User: The target is the MobC family plasmid mobilization relaxosome protein from the Terrabacteria group.

Target sequence: MDTYDPNKTEQIHILLTASEKNLLRLNAAHAGCTLSEYVRQTAVYSTPPSPIIVDMDELTRLHFELRKEGVNLNQLVRAINTYGAEEVDAEVIARTIARVDAALDEVGGWIIGVREQFKRNE

Starting minibinder: MSDEEFEEIVKAIESEEFILISDDPEGAFEILIDMLEILENRLTALKNLIGKGILPSIAAELIKKLEKQVSDLRFFVEIVKIRIEKKEKS

Here is the predicted structure of the unmutated complex.
Amino acid sequence: MDTYDPNKTEQIHILLTASEKNLLRLNAAHAGCTLSEYVRQTAVYSTPPSPIIVDMDELTRLHFELRKEGVNLNQLVRAINTYGAEEVDAEVIARTIARVDAALDEVGGWIIGVREQFKRNE
Amino acid sequence: MSDEEFEEIVKAIESEEFILISDDPEGAFEILIDMLEILENRLTALKNLIGKGILPSIAAELIKKLEKQVSDLRFFVEIVKIRIEKKEKS
Repeated sequence: MDTYDPNKTEQIHILLTASEKNLLRLNAAHAGCTLSEYVRQTAVYSTPPSPIIVDMDELTRLHFELRKEGVNLNQLVRAINTYGAEEVDAEVIARTIARVDAALDEVGGWIIGVREQFKRNE
Repeated sequence: MSDEEFEEIVKAIESEEFILISDDPEGAFEILIDMLEILENRLTALKNLIGKGILPSIAAELIKKLEKQVSDLRFFVEIVKIRIEKKEKS
């Protein structure tokens, strides 16, 4: 604390690694602030950073669904290449395309949700 | 995602207005890369079927959707990569 202010009477304790403390000092220096003023301005008086949360369980589930439908599509392509398109049931083609589309809708929803987290509050 | 939207997001990450929170960000990046590869392979497979004249009209819409999702996911992979690289430099 570089400046005494009699109205600033409260303190908090935060445990940091040496590297974390050095990074905090560097950030404050870059902003032209004391360490205390930097924390105050970023944590008390400004909009806090918006977290972008990557849920590993959800991402793993999406990955599994994509692999599953990819296997089905590959099997369809191989059947068409081997036997010709006229030997593959049109309903099988339509169902396979629909299943891929459904998996893509789930991935698209996840992408949109993550992108919405990047927007700033106004 | 437009180039302008991508640049705005990168600027926000570089200014630390957004924090990527994951227990395993490198693992998340690897899954995303594999998902991108899967989507690109699916796009190639569908275009092959169109080239053979096989696809119903709904498949043309699926290809447009897939191209959009490949583009969006590619941008997101780059955003996550930038965040991981920034974390490693600090």

Expert: All structures and binding effects discussed here are computed, not measured.

User: The binder's Ala59 has no steady target contact, while its Phe76, also in helix 3, rests on target Trp110 and Val114. Is binding lost with A59R/F76A?

Expert: Yes, predicted binding declines, and no reliable pose emerges. Removing the ring may leave a hydrophobic gap, though either mutation could be responsible.

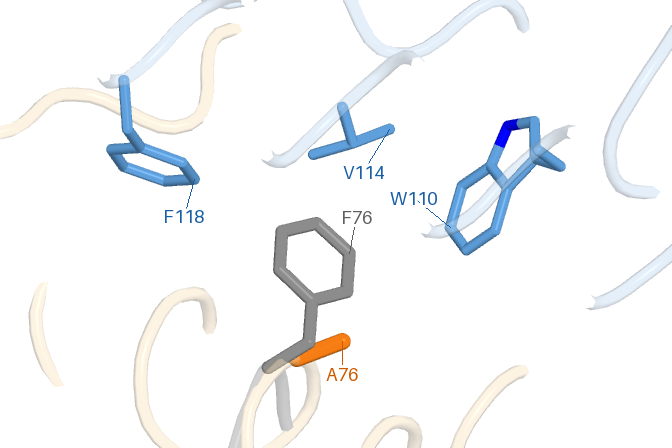
F76A on the earlier pose near target Trp110 and Val114, with the old side chain gray, the new orange and target residues blue. Throughout, dashed lines are the polar contacts of just the one model drawn; the text follows the consensus of the predictions, so the two can differ.

User: Glu5, in binder helix 1, forms a salt bridge with target Arg115. Would E5H make a poorer binder?

Expert: Yes, a poorer one in the prediction, with uncertain placement. Mostly uncharged, histidine probably cannot replace that bridge.

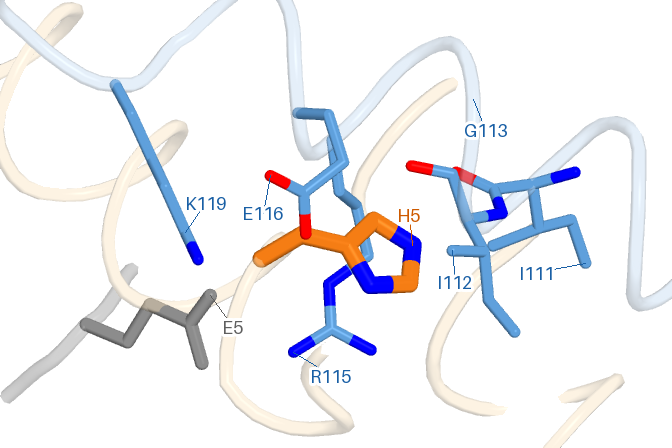
E5H on the earlier pose, near target Arg115.

User: Is binding enhanced by F76H, at the binder position facing target Trp110 and Val114?

Expert: No, it is predicted to be greatly diminished. The pose is unresolved, but a polar ring likely suits this greasy patch badly.

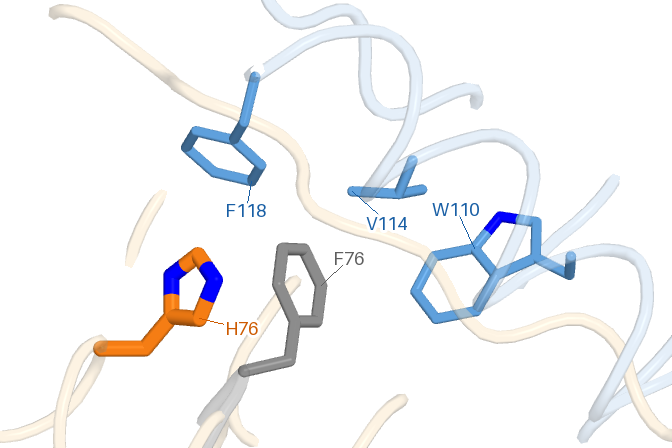
F76H on the earlier pose, near target Trp110 and Val114.

User: Binder Glu5 pairs with target Arg115, and Leu49 in binder helix 2 touches target Val77 and Ile80. True or false: E5F/L49V weakens binding.

Expert: True, computed binding weakens, with no dependable pose. Losing the charge would fit E5H, although valine's shorter reach may also matter.

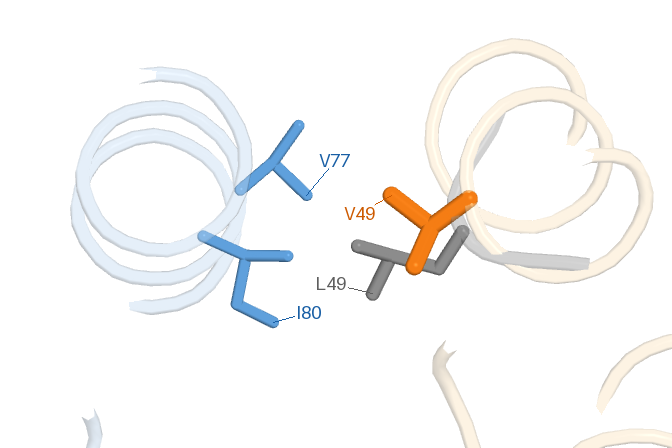
L49V with target Val77 and Ile80.

User: Asp24, in a binder loop, only grazes target Met56. Should D24Y be avoided?

Expert: Yes, predicted binding drops. The tyrosine meets target Val54, but the binder shifts and loses contacts with target Phe118 and Pro49, perhaps to accommodate the ring.

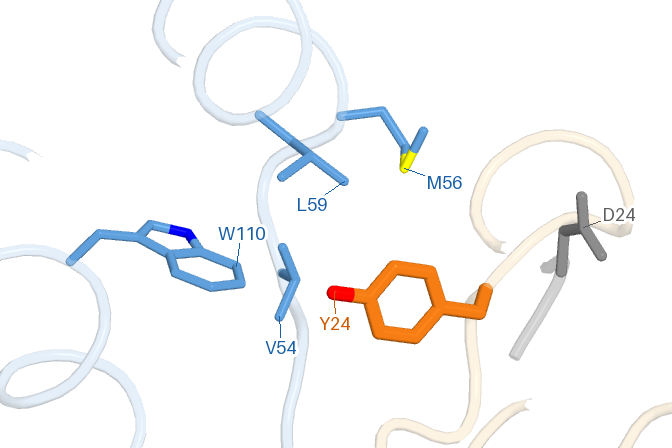
D24Y with target Val54 and Met56.

User: Binder loop residues Glu16 and Leu55 brush target Pro49 and Ile97, respectively. Is binding lost with E16K/L55A?

Expert: No, it's preserved in the model. The lysine skims target Asn121 and Glu122, and the alanine target Ile93 and Ile97. Both positions seem peripheral. With no gain, the starting design remains the incumbent.

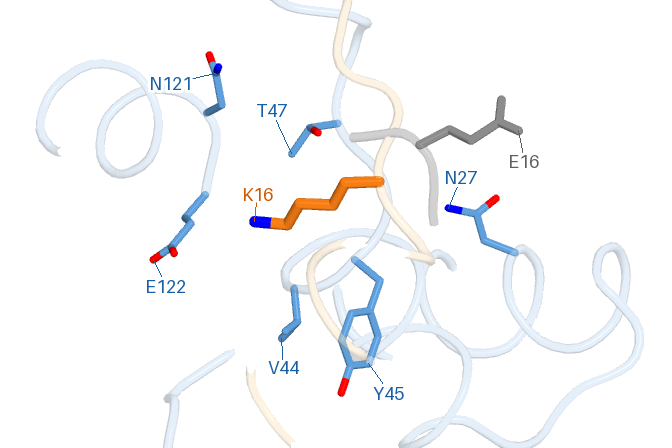
E16K with target Asn121 and Glu122.

User: Met35, in binder helix 2, nestles among target Leu59, His63, Leu66 and Val107. Suppose M35F were present. Would binding be poorer?

Expert: Yes, it is expected to be poorer, and the docking becomes uncertain. A rigid ring may not fit where flexible methionine does.

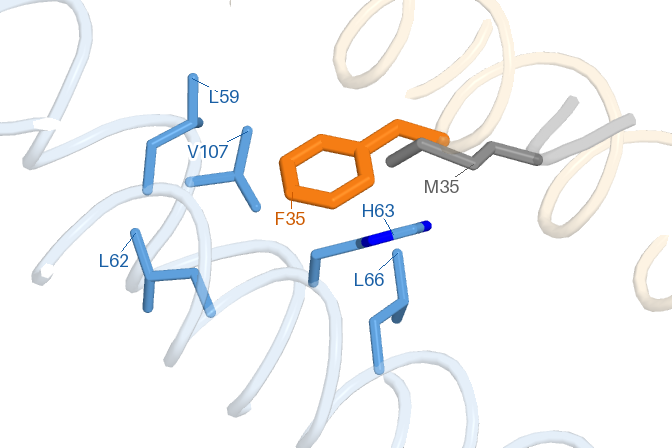
M35F amid target Leu59, His63, Leu66 and Val107.

User: Asp72, in binder helix 3, lies against target Ile111. Does the D72E variant enhance binding?

Expert: No, predicted binding is essentially unaltered. The longer glutamate keeps that contact and gains a salt bridge to target Arg115, possibly offset by packing lost elsewhere.

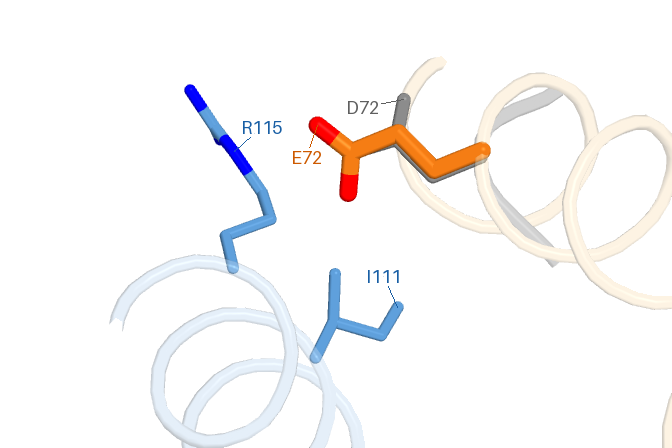
D72E near target Ile111 and Arg115, with the old binder laid onto the new pose.

User: Ile13 in binder helix 1 touches target Phe118, and Phe18 on the binder's strand touches target Ser50, Ile52 and Phe118. True or false: I13A/F18L weakens binding.

Expert: False; modelled binding barely shifts. The alanine makes no steady contact, but the leucine covers target Ile52, Phe118 and Asn121, which may suffice.

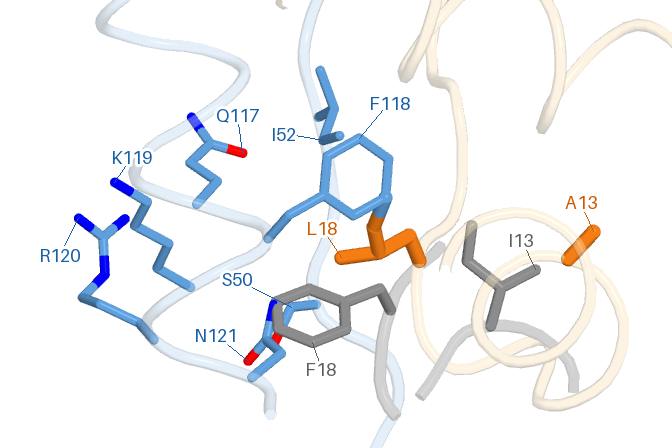
I13A/F18L with target Ile52, Phe118 and Asn121.

User: In binder helix 2, Ile31 and Met35 both contact target Leu59 and His63, and the methionine also reaches target Leu66 and Val107. Should I31Y/M35F be avoided?

Expert: Yes, predicted binding drops sharply, leaving no trustworthy pose. The drop exceeds that of M35F alone, suggesting that a second ring adds crowding.

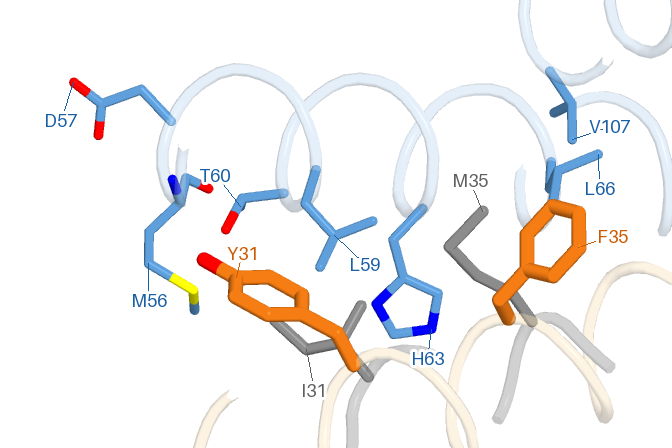
I31Y/M35F on the earlier pose, near target Leu59, His63 and Leu66.

User: Binder Ile13 leans on target Phe118. Is binding lost with I13W?

Expert: No, it's predicted to hold. Tryptophan keeps the same partner. Since alanine is also tolerated alongside F18L, size seems unimportant here.

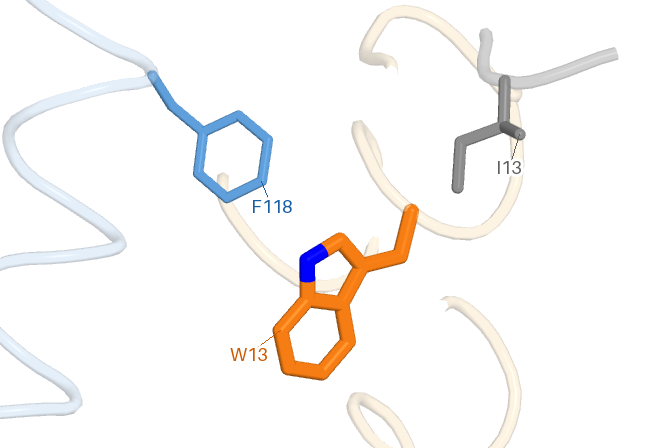
I13W beside target Phe118, with the old binder laid onto the new pose.

User: Binder Phe18 touches target Ser50, Ile52 and Phe118, while Lys65 in binder helix 3 touches target Leu104 and forms salt bridges with Asp101 and Asp105. Would F18L/K65Y make a poorer binder?

Expert: No, about as good as before, by prediction. The leucine again meets target Ile52, Phe118 and Asn121. The tyrosine hydrogen-bonds to target Asp105 and the Leu104 backbone, perhaps compensating for the bridges.

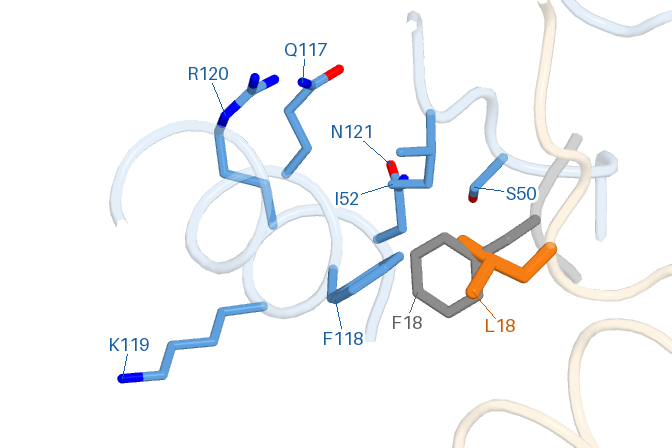
F18L with target Ile52, Phe118 and Asn121.

User: Leu73, in binder helix 3, hardly reaches target Trp110. Is binding enhanced by L73F?

Expert: No, computed binding is diminished. The ring meets target Ile111, but binder Leu62 loses target Val100 and Leu104, so the bulk may disturb how the helix sits.

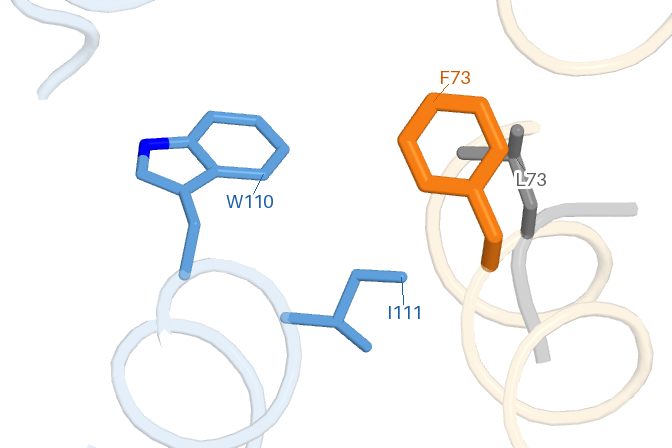
L73F with target Trp110 and Ile111.

User: Arg42, in binder helix 2, lies against target Leu73. True or false: R42I makes a weaker binder.

Expert: False, it is predicted to become a far stronger one. Isoleucine keeps target Leu73 and adds Gly70. A compact hydrophobic side chain probably fills the hollow over the glycine without the cost of burying a charge. This variant becomes the incumbent.

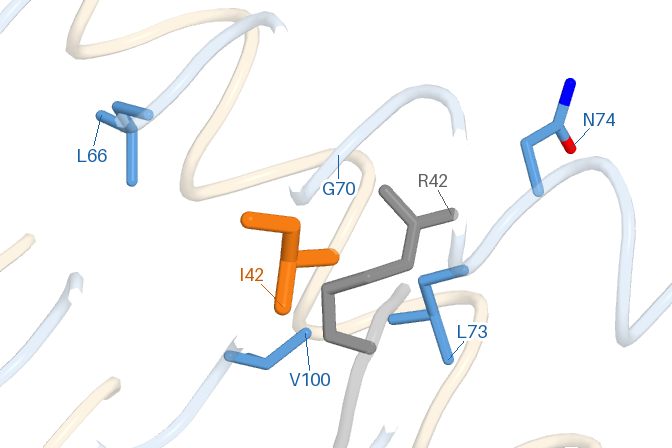
R42I with target Gly70 and Leu73.

User: On the incumbent's strand, Ile19 touches target Pro49 and makes backbone hydrogen bonds with target Ser50 and Ile52. Should I19S be avoided?

Expert: Not necessarily; it's neutral in the prediction. Serine touches target Pro51 instead, and the backbone pairing there is lost. The contacts don't explain why this costs so little.

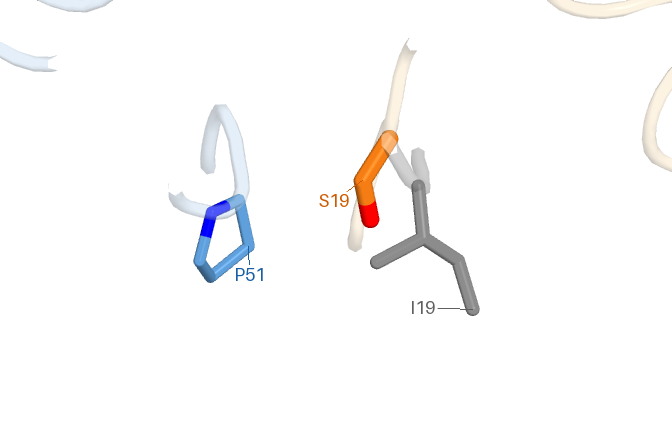
I19S beside target Pro51, with the old binder laid onto the new pose.

User: Next along the binder's strand, Leu20 rests on target Ile52. Is binding lost with L20N?

Expert: No, modelled binding is preserved. Asparagine only brushes target Ile52 and Val54, the pose moves, and contacts with target Ser50 disappear. The helices may carry enough of the interface to absorb this. The incumbent still has only R42I.

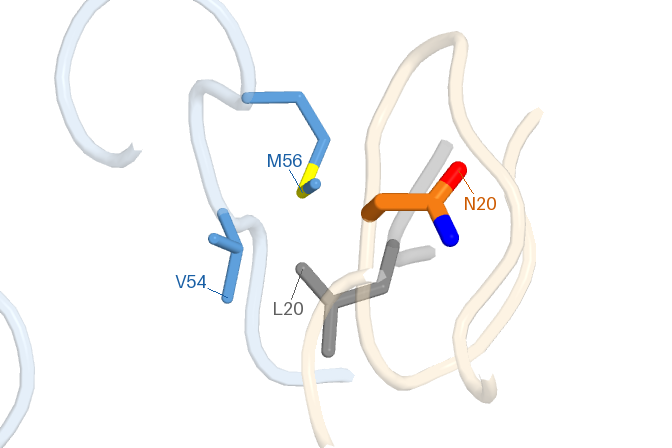
L20N near target Val54 and Met56, with the old binder laid onto the new pose.

User: Ile21 on the binder's strand touches target Pro51 and Ile53 and pairs with the backbone of Ile52 and Val54. The incumbent's Phe76 contacts target Val54, Trp110 and Val114. Suppose I21V/F76L were present. Would binding be poorer?

Expert: No, it is predicted to be better, and both mutations are kept. Valine preserves the strand contacts, leucine retains target Trp110 and Val114, and binder Ser22 gains target Val54 and Met56. Smaller hydrophobic side chains may let the surfaces settle together, but neither mutation can be credited alone.

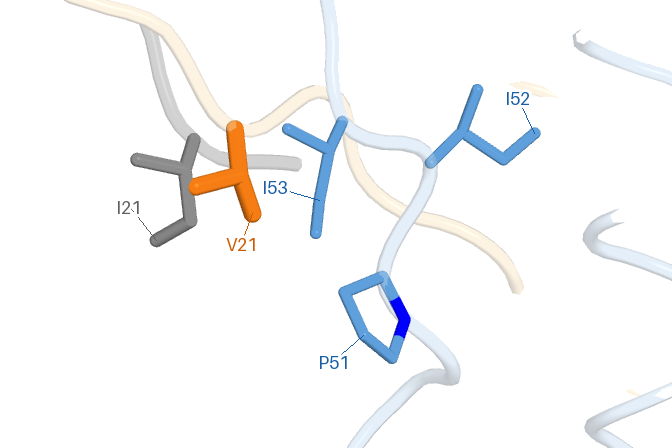
I21V with target Pro51, Ile52 and Ile53.

User: Which design is best overall?

Expert: The I21V/R42I/F76L variant, which is predicted to bind far better than the start and has a confidently modelled interface.

Its sequence: MSDEEFEEIVKAIESEEFILVSDDPEGAFEILIDMLEILENILTALKNLIGKGILPSIAAELIKKLEKQVSDLRFLVEIVKIRIEKKEKS

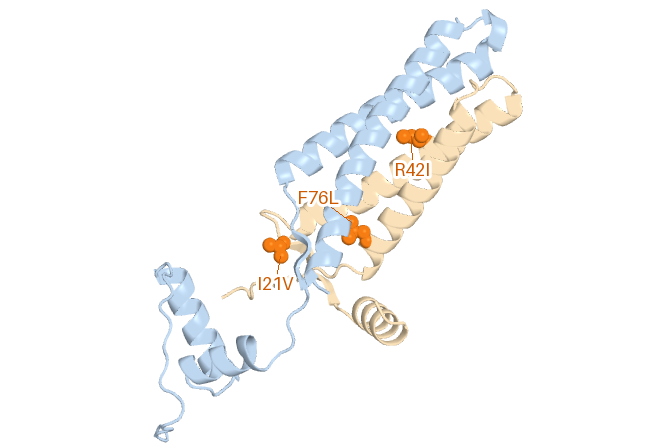
The final complex, with the target pale blue, the binder pale orange and the mutated side chains as orange spheres.

User: What does this target want from a binder?

Expert: The predictions favor well-fitted hydrophobic side chains against the target's helices. The clearest case is binder Ile42, over target Gly70 and Leu73. They also favor flexible methionine at binder position 35, among target Leu59, His63, Leu66 and Val107, and a nonpolar residue such as leucine at 76, against target Trp110 and Val114. Glutamate appears preferable at binder position 5, although its initial bridge to target Arg115 is absent from the final model.

The binder's strand pairs with the target's backbone from Ser50 to Val54, with valine suiting binder position 21. Binder positions 13, 16, 18, 19, 20, 55, 65 and 72 tolerate the mutations tried, without predicted gain.

The predictions argue against aromatic rings at binder positions 24, 35 and 73, and probably 31, against histidine at 76, and against keeping arginine at 42.